# Reading a minibinder interface on the copper chaperone PCu(A)C

The surface covered by the binder was a stretch of beta strands and loops on PCu(A)C, a copper chaperone from Sphingomonadales. Methionines and histidines filled much of it, and arginines and acidic residues lay around them. Facing it was a helical minibinder of 93 residues. The structures and outcomes described here were all computed by a predictive model, and none was measured.

Target sequence: MRHFVLMPMLLAVAGCQQAVPKAASVDSAWVRLPAVAGRPGAAYFTIHGGAVEDRLMEVGSPQAIRTEMHDMSMDGGVMKMAAIEGGLAVPAKGEVAFTSGGKHVMLFDISPQALPGGKMTLTFTMASGQKLETEAAVVAAGDEEPKAL

Starting binder: DEEEEEDRRFFEKVIRQFMDEYEKRNGYDLSFEDFDPEDLKKLKALAPKWKKAYAQFQEAGGNKKLEAKVADLFDEIWIDMDELFEDVKRRQQ

Here is the predicted structure of the unmutated complex.
């Protein structure tokens, strides 16, 4: 009878599961379609850091041919616009927001089947090798972030 | 006059920033000597668009709907600049 009570060694094995670092995640994703055929759309989202700092290397979609990460910011009252080269740092336990008027992803040659009110898949490649995927709500050109993400 | 001088400084600054970004990203130094008259016309036409978009951004004051419209304008200008510089580079190859 006491030897079955000593089977708490199974609980010690369960304790090893706590060694895995918490992974990064993405939410609040949406895509605004271009106003002019042949121009890019824009993707927005929030990426959340896990237990360890990482770097967002690429954002893609199976429904777009090419993508580019861009940053638009104000510095000393001067607007700056540049492509993000070499990936974007994602702090441990922090977050980075891609929002209208800030960081965003240009989506080139979006599938004509991506319609306002529909969905698109966004994919995220991290420097750690982690891959993330999320659904993005699609909105028409000129529309703001959808409230129900 | 003062407005013309301000527009010239803004134009030069904006164009230089776009050229610097393109040159860094592509490892290719642009030269104005390689710009034909049509290229220069397109370049000059983009500066007032950027100035207008910048003024609208300042007026948006954090309003998300207005910021979304302004963000689209900046993306359009950036693409037009990039395409123009790529055309200049391509003609030199």
């Amino acid at each position: 009878m006491r030897h079955f009570v000593l089977m708490p060694m199974l609980l010690a094995v369960a304790g090893c599961q706590q060694a895995v670092p918490k992974a990064a995640s993405v939410d609040s994703a949406w895509v605004r379609l271009p106003a002019v055929a042949g121009r890019p759309g824009a993707a927005y989202f929030t990426i959340h850091g896990g237990a360890v700092e990482d770097r967002l290397m690429e954002v893609g979609s199976p429904q777009a041919i090419r993508t580019e990460m861009h940053d638009m910011s104000m510095d000393g009252g001067v607007m700056k616009m540049a492509a993000i080269e070499g990936g974007l740092a994602v702090p441990a336990k922090g977050e980075v927001a891609f929002t209208s008027g800030g960081k965003h992803v240009m989506l080139f040659d979006i599938s004509p089947q991506a319609l306002p009110g529909g969905k698109m898949t966004l994919t995220f490649t991290m420097a750690s090798g982690q891959k993330l995927e999320t659904e993005a709500a699609v909105v028409a050109a000129g529309d703001e972030e959808p409230k129900a993400l | 006059d003062e407005e013309e001088e301000e527009d010239r400084r803004f134009f030069e600054k904006v164009i230089r920033q776009f050229m610097d970004e393109y040159e860094k990203r592509n490892g290719y130094d642009l030269s104005f000597e390689d710009f034909d008259p049509e290229d220069l016309k397109k370049l000059k036409a983009l500066a007032p668009k950027w100035k207008k978009a910048y003024a609208q951004f300042q007026e948006a004051g954090g309003n998300k709907k207005l910021e979304a419209k302004v963000a689209d304008l900046f993306d359009e200008i950036w693409i037009d600049m990039d395409e123009l510089f790529e055309d200049v580079k391509r003609r030199q190859q």

In the starting model, the binder's third helix lay across the target's His70, His104 and Met106, and formed salt bridges with its Arg32 and Arg39. The second helix met the target's Met74 and Met79, while the first reached its Ala82, Ala83 and Glu85. Each trial made replacements in the baseline, the best design up to that point, and was compared with it.

## 1. Y54I and A68K

Y54I in the second helix and A68K in the third gave a design that was inferior by the score. The binder's Tyr54 had rested against the target's Met74, Gly77, Val78 and Met79, with a hydrogen bond to the Gly77 backbone. Its Ala68 had only grazed the target's Arg32, Ser100 and Asp143.

The variant could not be placed reliably, so its contacts were unknown. Isoleucine lacks tyrosine's ring and hydroxyl, and lysine might have brought positive charge too near the target's Arg32, but the two effects could not be separated. The starting design remained the baseline.

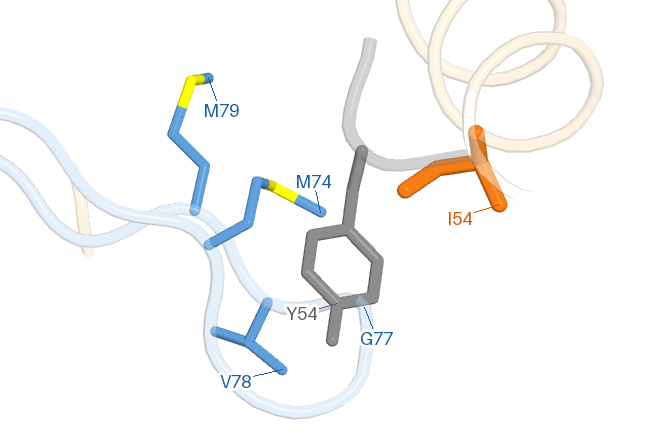
Y54I beside the target's Met74, Gly77, Val78 and Met79, with the old side chain in gray, the new one in orange and target residues in blue. Only one of the repeated predictions is pictured each time, with dashes for its possible hydrogen bonds; the discussion ignores those that don't recur across predictions.

## 2. E21I and W78H

With E21I and W78H, the design was inferior by the score and was set aside. Glu21, in the binder's first helix, had touched the target's Ala82 and hydrogen-bonded to its Ala83 backbone. Trp78, in the third, had nestled against the target's His70, Met81 and Met106.

No dependable binding arrangement emerged. An isoleucine side chain cannot hydrogen-bond, and histidine offers methionines much less nonpolar surface than tryptophan does, so either replacement could have been costly.

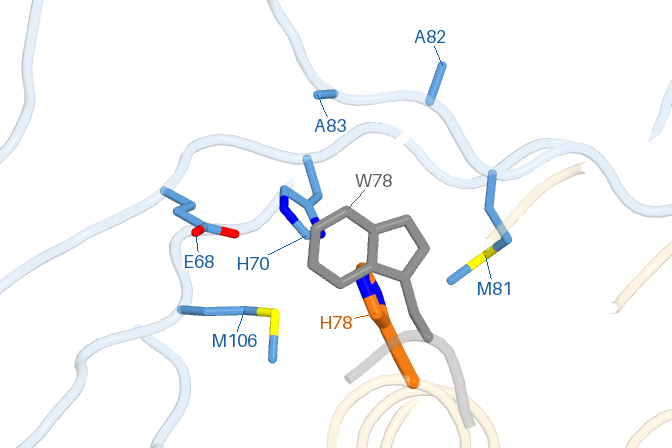
W78H near the target's His70, Met81 and Met106.

## 3. A68S and W78K

The pairing of A68S with W78K proved far inferior by the score, and the baseline stood. The model again left the binder's position uncertain. Serine was a modest change at a position that had scarcely met the target. Lysine, however, exchanged a broad aromatic ring for a flexible, charged chain where the target's Met81 and Met106 had been covered. That made W78K the likelier cause, although it was not tested alone.

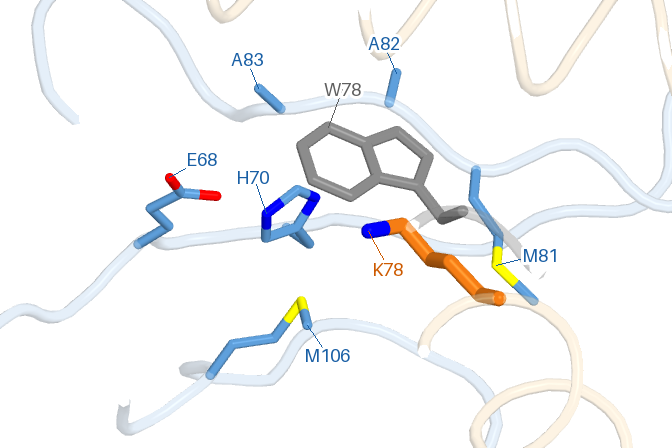
W78K with the target's His70, Met81 and Met106 among the surrounding residues.

## 4. R25A and Y54P

R25A and Y54P left the design about level by the score, so neither was kept. The binder's Arg25 had leaned on the target's Glu85, which alanine only brushed. Pro54 still met the target's Met74 but gave up the rest of tyrosine's contacts. The hydrogen bond from the binder's Glu21 to the target's Ala83 also disappeared.

Losing so much at so little cost, even with a proline in a helix, suggested that neither Arg25 nor Tyr54 was essential to the binder.

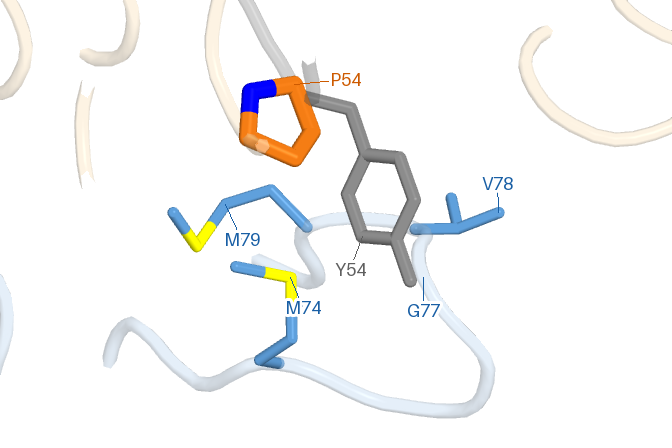
Y54P next to the target's Met74, Gly77, Val78 and Met79.

## 5. E21R and F74N

Next came E21R with F74N, a combination that was inferior by the score and was dropped. The binder's Phe74 had sat in the third helix against the target's Met72 and Met79, whose flexible, sulfur-containing side chains suit aromatic rings. Asparagine is small and polar, and plausibly covered them poorly. Arginine at binder position 21 also reversed the charge of a group that had bonded to the target's Ala83 backbone. Without a trustworthy model of the complex, the blame could not be divided.

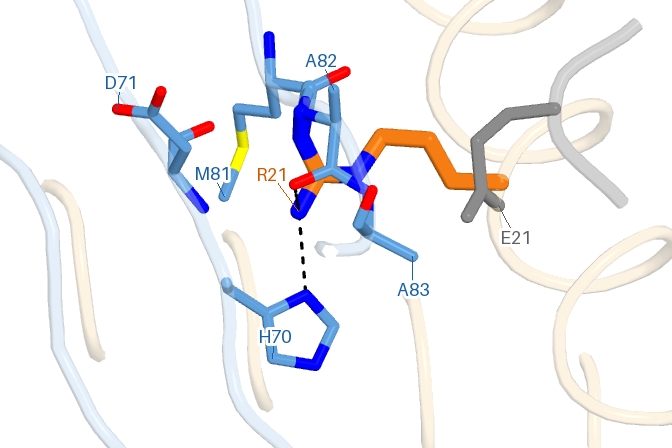
E21R near the target's Met81, Ala82 and Ala83.

## 6. E76Q and D80S

A design carrying E76Q and D80S was inferior by the score, leaving the baseline unchanged. Both third-helix residues had engaged the target's Arg39, Glu76 through a backbone hydrogen bond and Asp80 through a salt bridge. The replacements removed both negative charges, and the predicted placement became unreliable. One reasonable inference was that this arginine needed an acidic partner nearby.

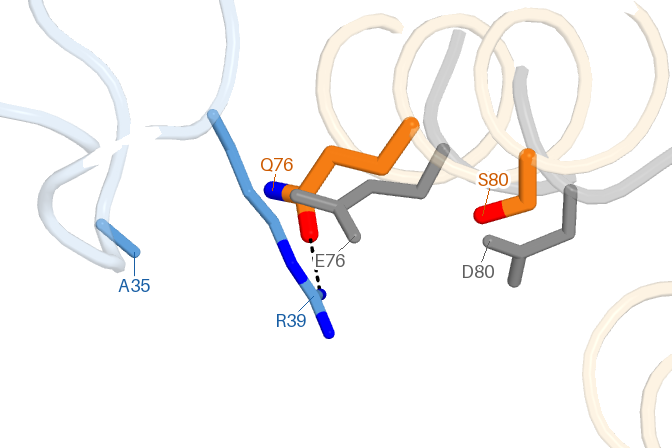
E76Q and D80S with the target's Ala35 and Arg39.

## 7. Y54D and D80E

By the score, Y54D with D80E was roughly equal to the baseline, which was retained. The binder's new Asp54 made only a glancing contact with the target's Met79, further evidence that the tyrosine was dispensable. Its Glu80 barely reached the target's Arg39, and the salt bridge was gone. Keeping a negative charge in the neighborhood may have mattered more than exact pairing.

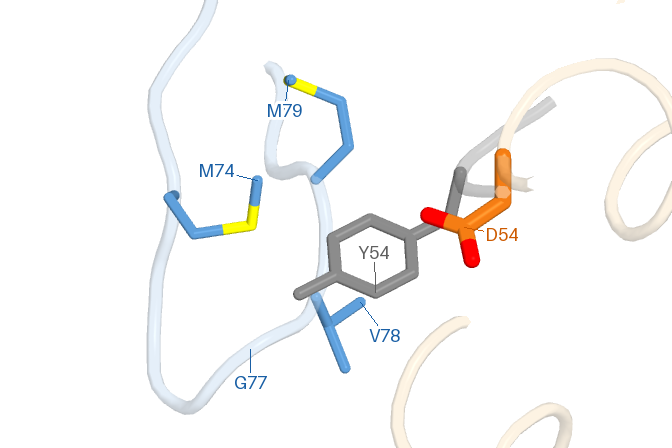
Y54D beside the target's Met74, Gly77, Val78 and Met79.

## 8. D75N and I79V

D75N and I79V, both in the third helix, produced a design that was superior by the score and became the baseline. Like the aspartate before it, the binder's Asn75 hydrogen-bonded to the target's His104 and lay against His104 and Met106. Val79 kept isoleucine's contacts with the target's Pro40 and Met106 and added Phe108. Elsewhere, the binder's Tyr54 slipped off the target's Val78.

A neutral amide may have been easier to bury beside methionine, and the smaller valine may have let the helix settle differently. The gain belonged to the pair.

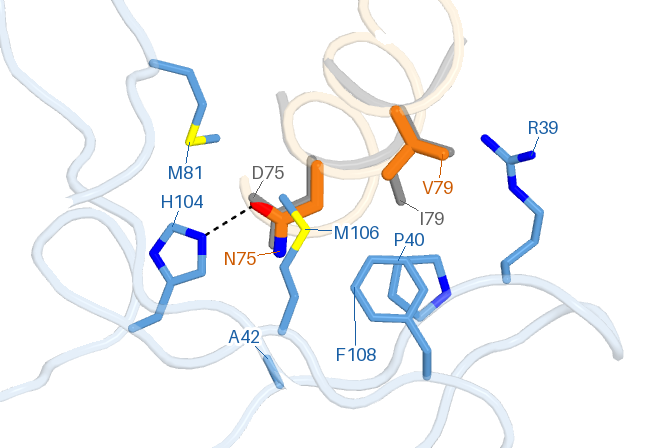
D75N and I79V facing the target's Pro40, His104, Met106 and Phe108.

## 9. A68W and N75W

Introducing A68W and N75W made the design inferior by the score, and both were discarded. The binder's Ala68, whose backbone now hydrogen-bonded to the target's Arg32, gave way to a tryptophan lying on the target's Gly142, Asp143 and Glu144. Trp75 spread over the target's Pro40, Gly41, Ala42, His104 and Met106, but made no hydrogen bond to His104.

The binder also gained a salt bridge from Glu83 to the target's Arg39 and packing from Val14 and Val79, while its Arg25 left the target's Glu85. The added contact apparently did not make up for the lost hydrogen bonds or the extra bulk.

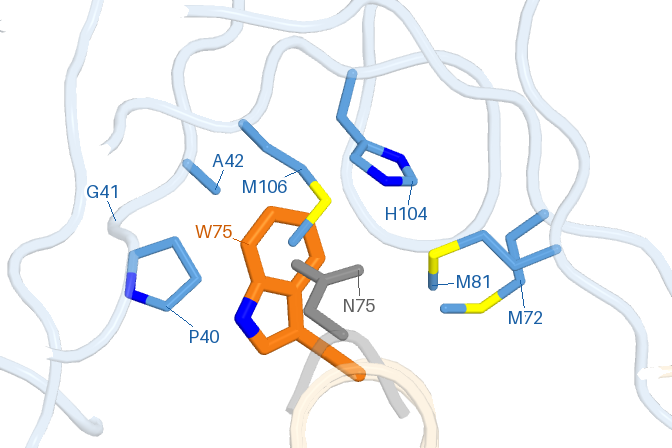
N75W among the target's Pro40, Gly41, Ala42, His104 and Met106.

## 10. Y54I and V79R

Y54I combined with V79R was far inferior by the score and went no further. The binder's Tyr54 had been touching the target's Met74 and Met79, and its Val79 had fitted against the target's Pro40, Met106 and Phe108. The variant had no convincing placement. Since position 54 had tolerated proline and aspartate, suspicion fell mainly on arginine, a long, charged residue aimed at a nonpolar patch close to the target's Arg39.

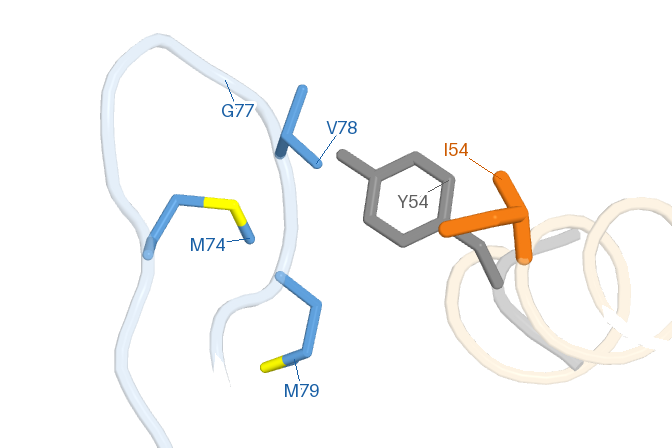
Y54I, with the variant laid onto the earlier design's pose, beside the target's Met74, Gly77, Val78 and Met79.

## 11. R25Q and K65M

The design with R25Q and K65M came out inferior by the score, so the baseline held. Binder position 25 moved from the target's Glu85 to its Ala83. In the third helix, Lys65 had lain against the target's Glu144, which methionine hardly touched. The binder gained the Glu83 salt bridge with the target's Arg39, but its Tyr54, Ala68 and Asn75 lost contacts with the target's Met74, Arg32 and Met106, respectively.

Both replacements took positive charge away from acidic neighbors. Because alanine had been tolerated at position 25, the lysine seemed the more important loss.

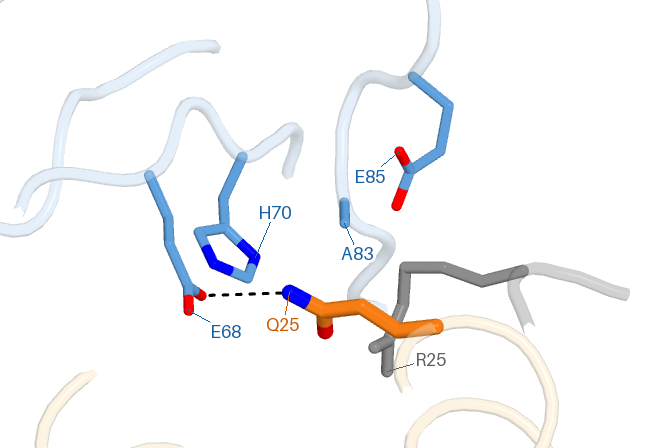
R25Q near the target's Ala83 and Glu85.

## 12. R25K and D80M

R25K together with D80M was far inferior by the score, and neither was carried forward. The model could not settle on a complex. Lysine preserved the positive charge that had faced the target's Glu85, whereas methionine could not replace aspartate in the salt bridge with the target's Arg39. This again pointed, without proof, to the value of an acid at binder position 80.

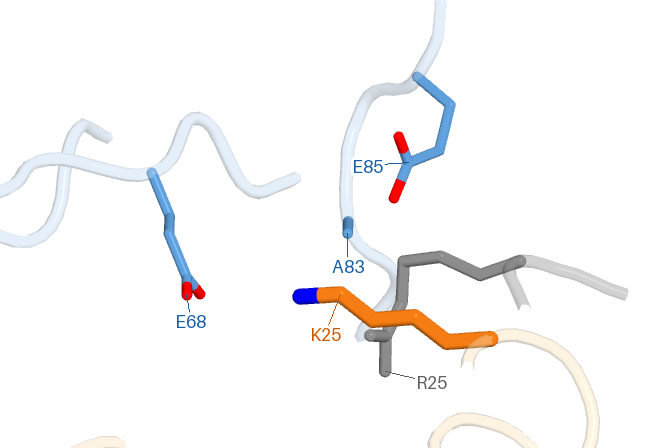
R25K with the target's Glu68, Ala83 and Glu85.

## 13. E21Y and K65R

After E21Y and K65R, the design was far inferior by the score, and the baseline stayed. No reliable arrangement was predicted. Arginine kept the charge that had faced the target's Glu144, although in a different shape. Tyrosine put a bulky ring where glutamate had bonded to the target's Ala83 backbone and seemed the more disruptive change. Still, that bond had vanished harmlessly in trial 4, so its loss alone was an incomplete explanation.

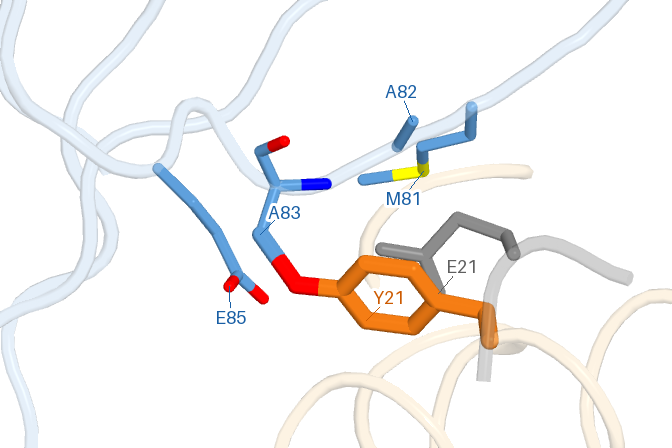
E21Y next to the target's Met81, Ala82, Ala83 and Glu85.

## 14. L73I and E76N

L73I and E76N yielded a design far superior by the score, and it became the baseline. Neither leucine nor isoleucine at binder position 73 made steady contact with the target. At position 76, a backbone hydrogen bond to the target's Arg39 gave way to asparagine packing against that residue.

New contacts also appeared along the binder's first helix. Lys13 and Gln17 met the target's Val78, and Gln17 hydrogen-bonded to the backbone of the target's Asp75. This suggested a small reseating of the binder, though neither replacement could be credited alone. Unlike trial 6, this trial neutralized position 76 while keeping the binder's Asp80.

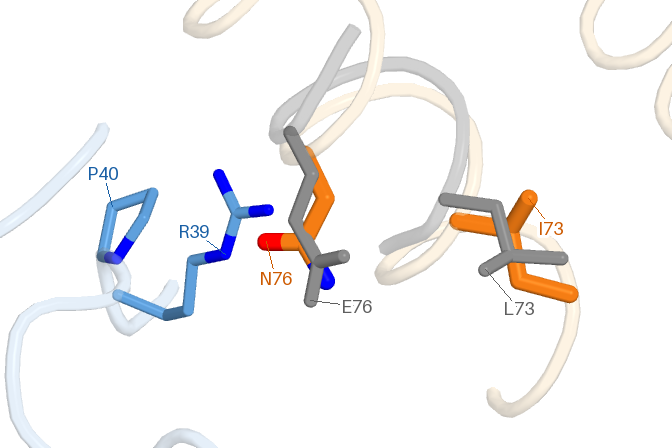
E76N and L73I with the target's Arg39 and Pro40.

## 15. V14I

The single replacement V14I, in the first helix, was superior by the score and was adopted into the baseline. Valine and isoleucine both merely skimmed the target's Val78, so the contacts did not explain the gain. Isoleucine's extra carbon or greater helix propensity might have steadied the binder itself.

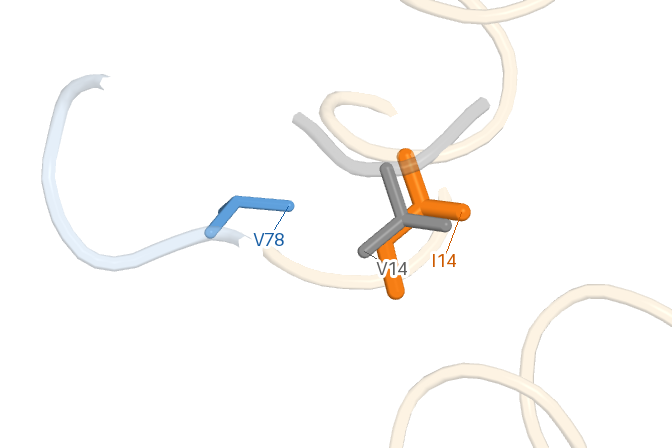
V14I beside the target's Val78.

## 16. K24R

K24R, also in the first helix, left the design essentially unchanged by the score and was not kept. The binder's lysine had made no lasting contact with the target. Arginine came close to the target's Lys80, a meeting of like charges that offered no evident benefit.

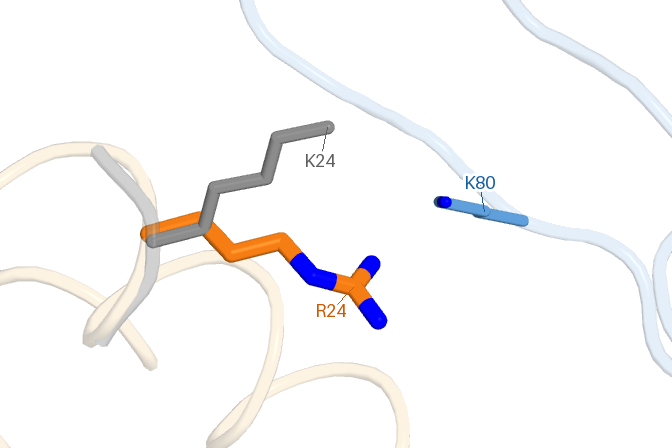
K24R near the target's Lys80.

## The final design

The best design came from trial 15 and carried V14I, L73I, D75N, E76N and I79V. It was far superior to the start by the score, and its interface was predicted with confidence.

Final binder: DEEEEEDRRFFEKIIRQFMDEYEKRNGYDLSFEDFDPEDLKKLKALAPKWKKAYAQFQEAGGNKKLEAKVADIFNNIWVDMDELFEDVKRRQQ

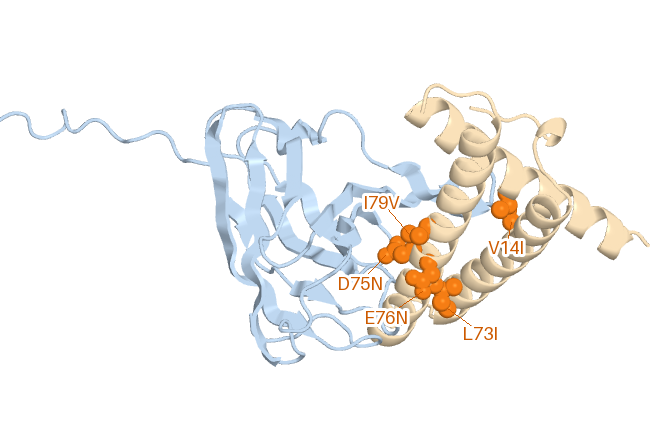
The whole final complex, with the target in pale blue, the binder in pale orange and side chains that differ from the start as orange spheres.

## What this target wants from a binder

The predictions favored aromatic cover for the target's methionines. The binder's Trp78 lay on the target's His70, Met81 and Met106, its Phe74 on Met72 and Met79, and its untested Trp50 on Met72, Met79 and Met81. Beside these, the preferred design had compact side chains: Asn75 hydrogen-bonding to the target's His104, Asn76 against its Arg39, and Val79 on its Pro40 and Phe108.

Around that center, the models favored keeping an acid at binder position 80 for the target's Arg39 and Lys65 near its Glu144, while the binder's untested Asp72 paired with the target's Arg32. In the first helix, they favored Ile14 and retained Glu21 by the target's Ala83, with Phe10, Lys13 and Gln17 covering the target's Val78. Binder positions 24, 25 and 54 appeared more forgiving.

Most replacements came in pairs, so the cautions are inferences. The predictions argued against polar substitutes for the binder's Phe74 or Trp78, bulky residues at 68 and 75, arginine at 79, and loss of the negative charge at 80. They favored close chemical matching along the third helix over simply adding contact.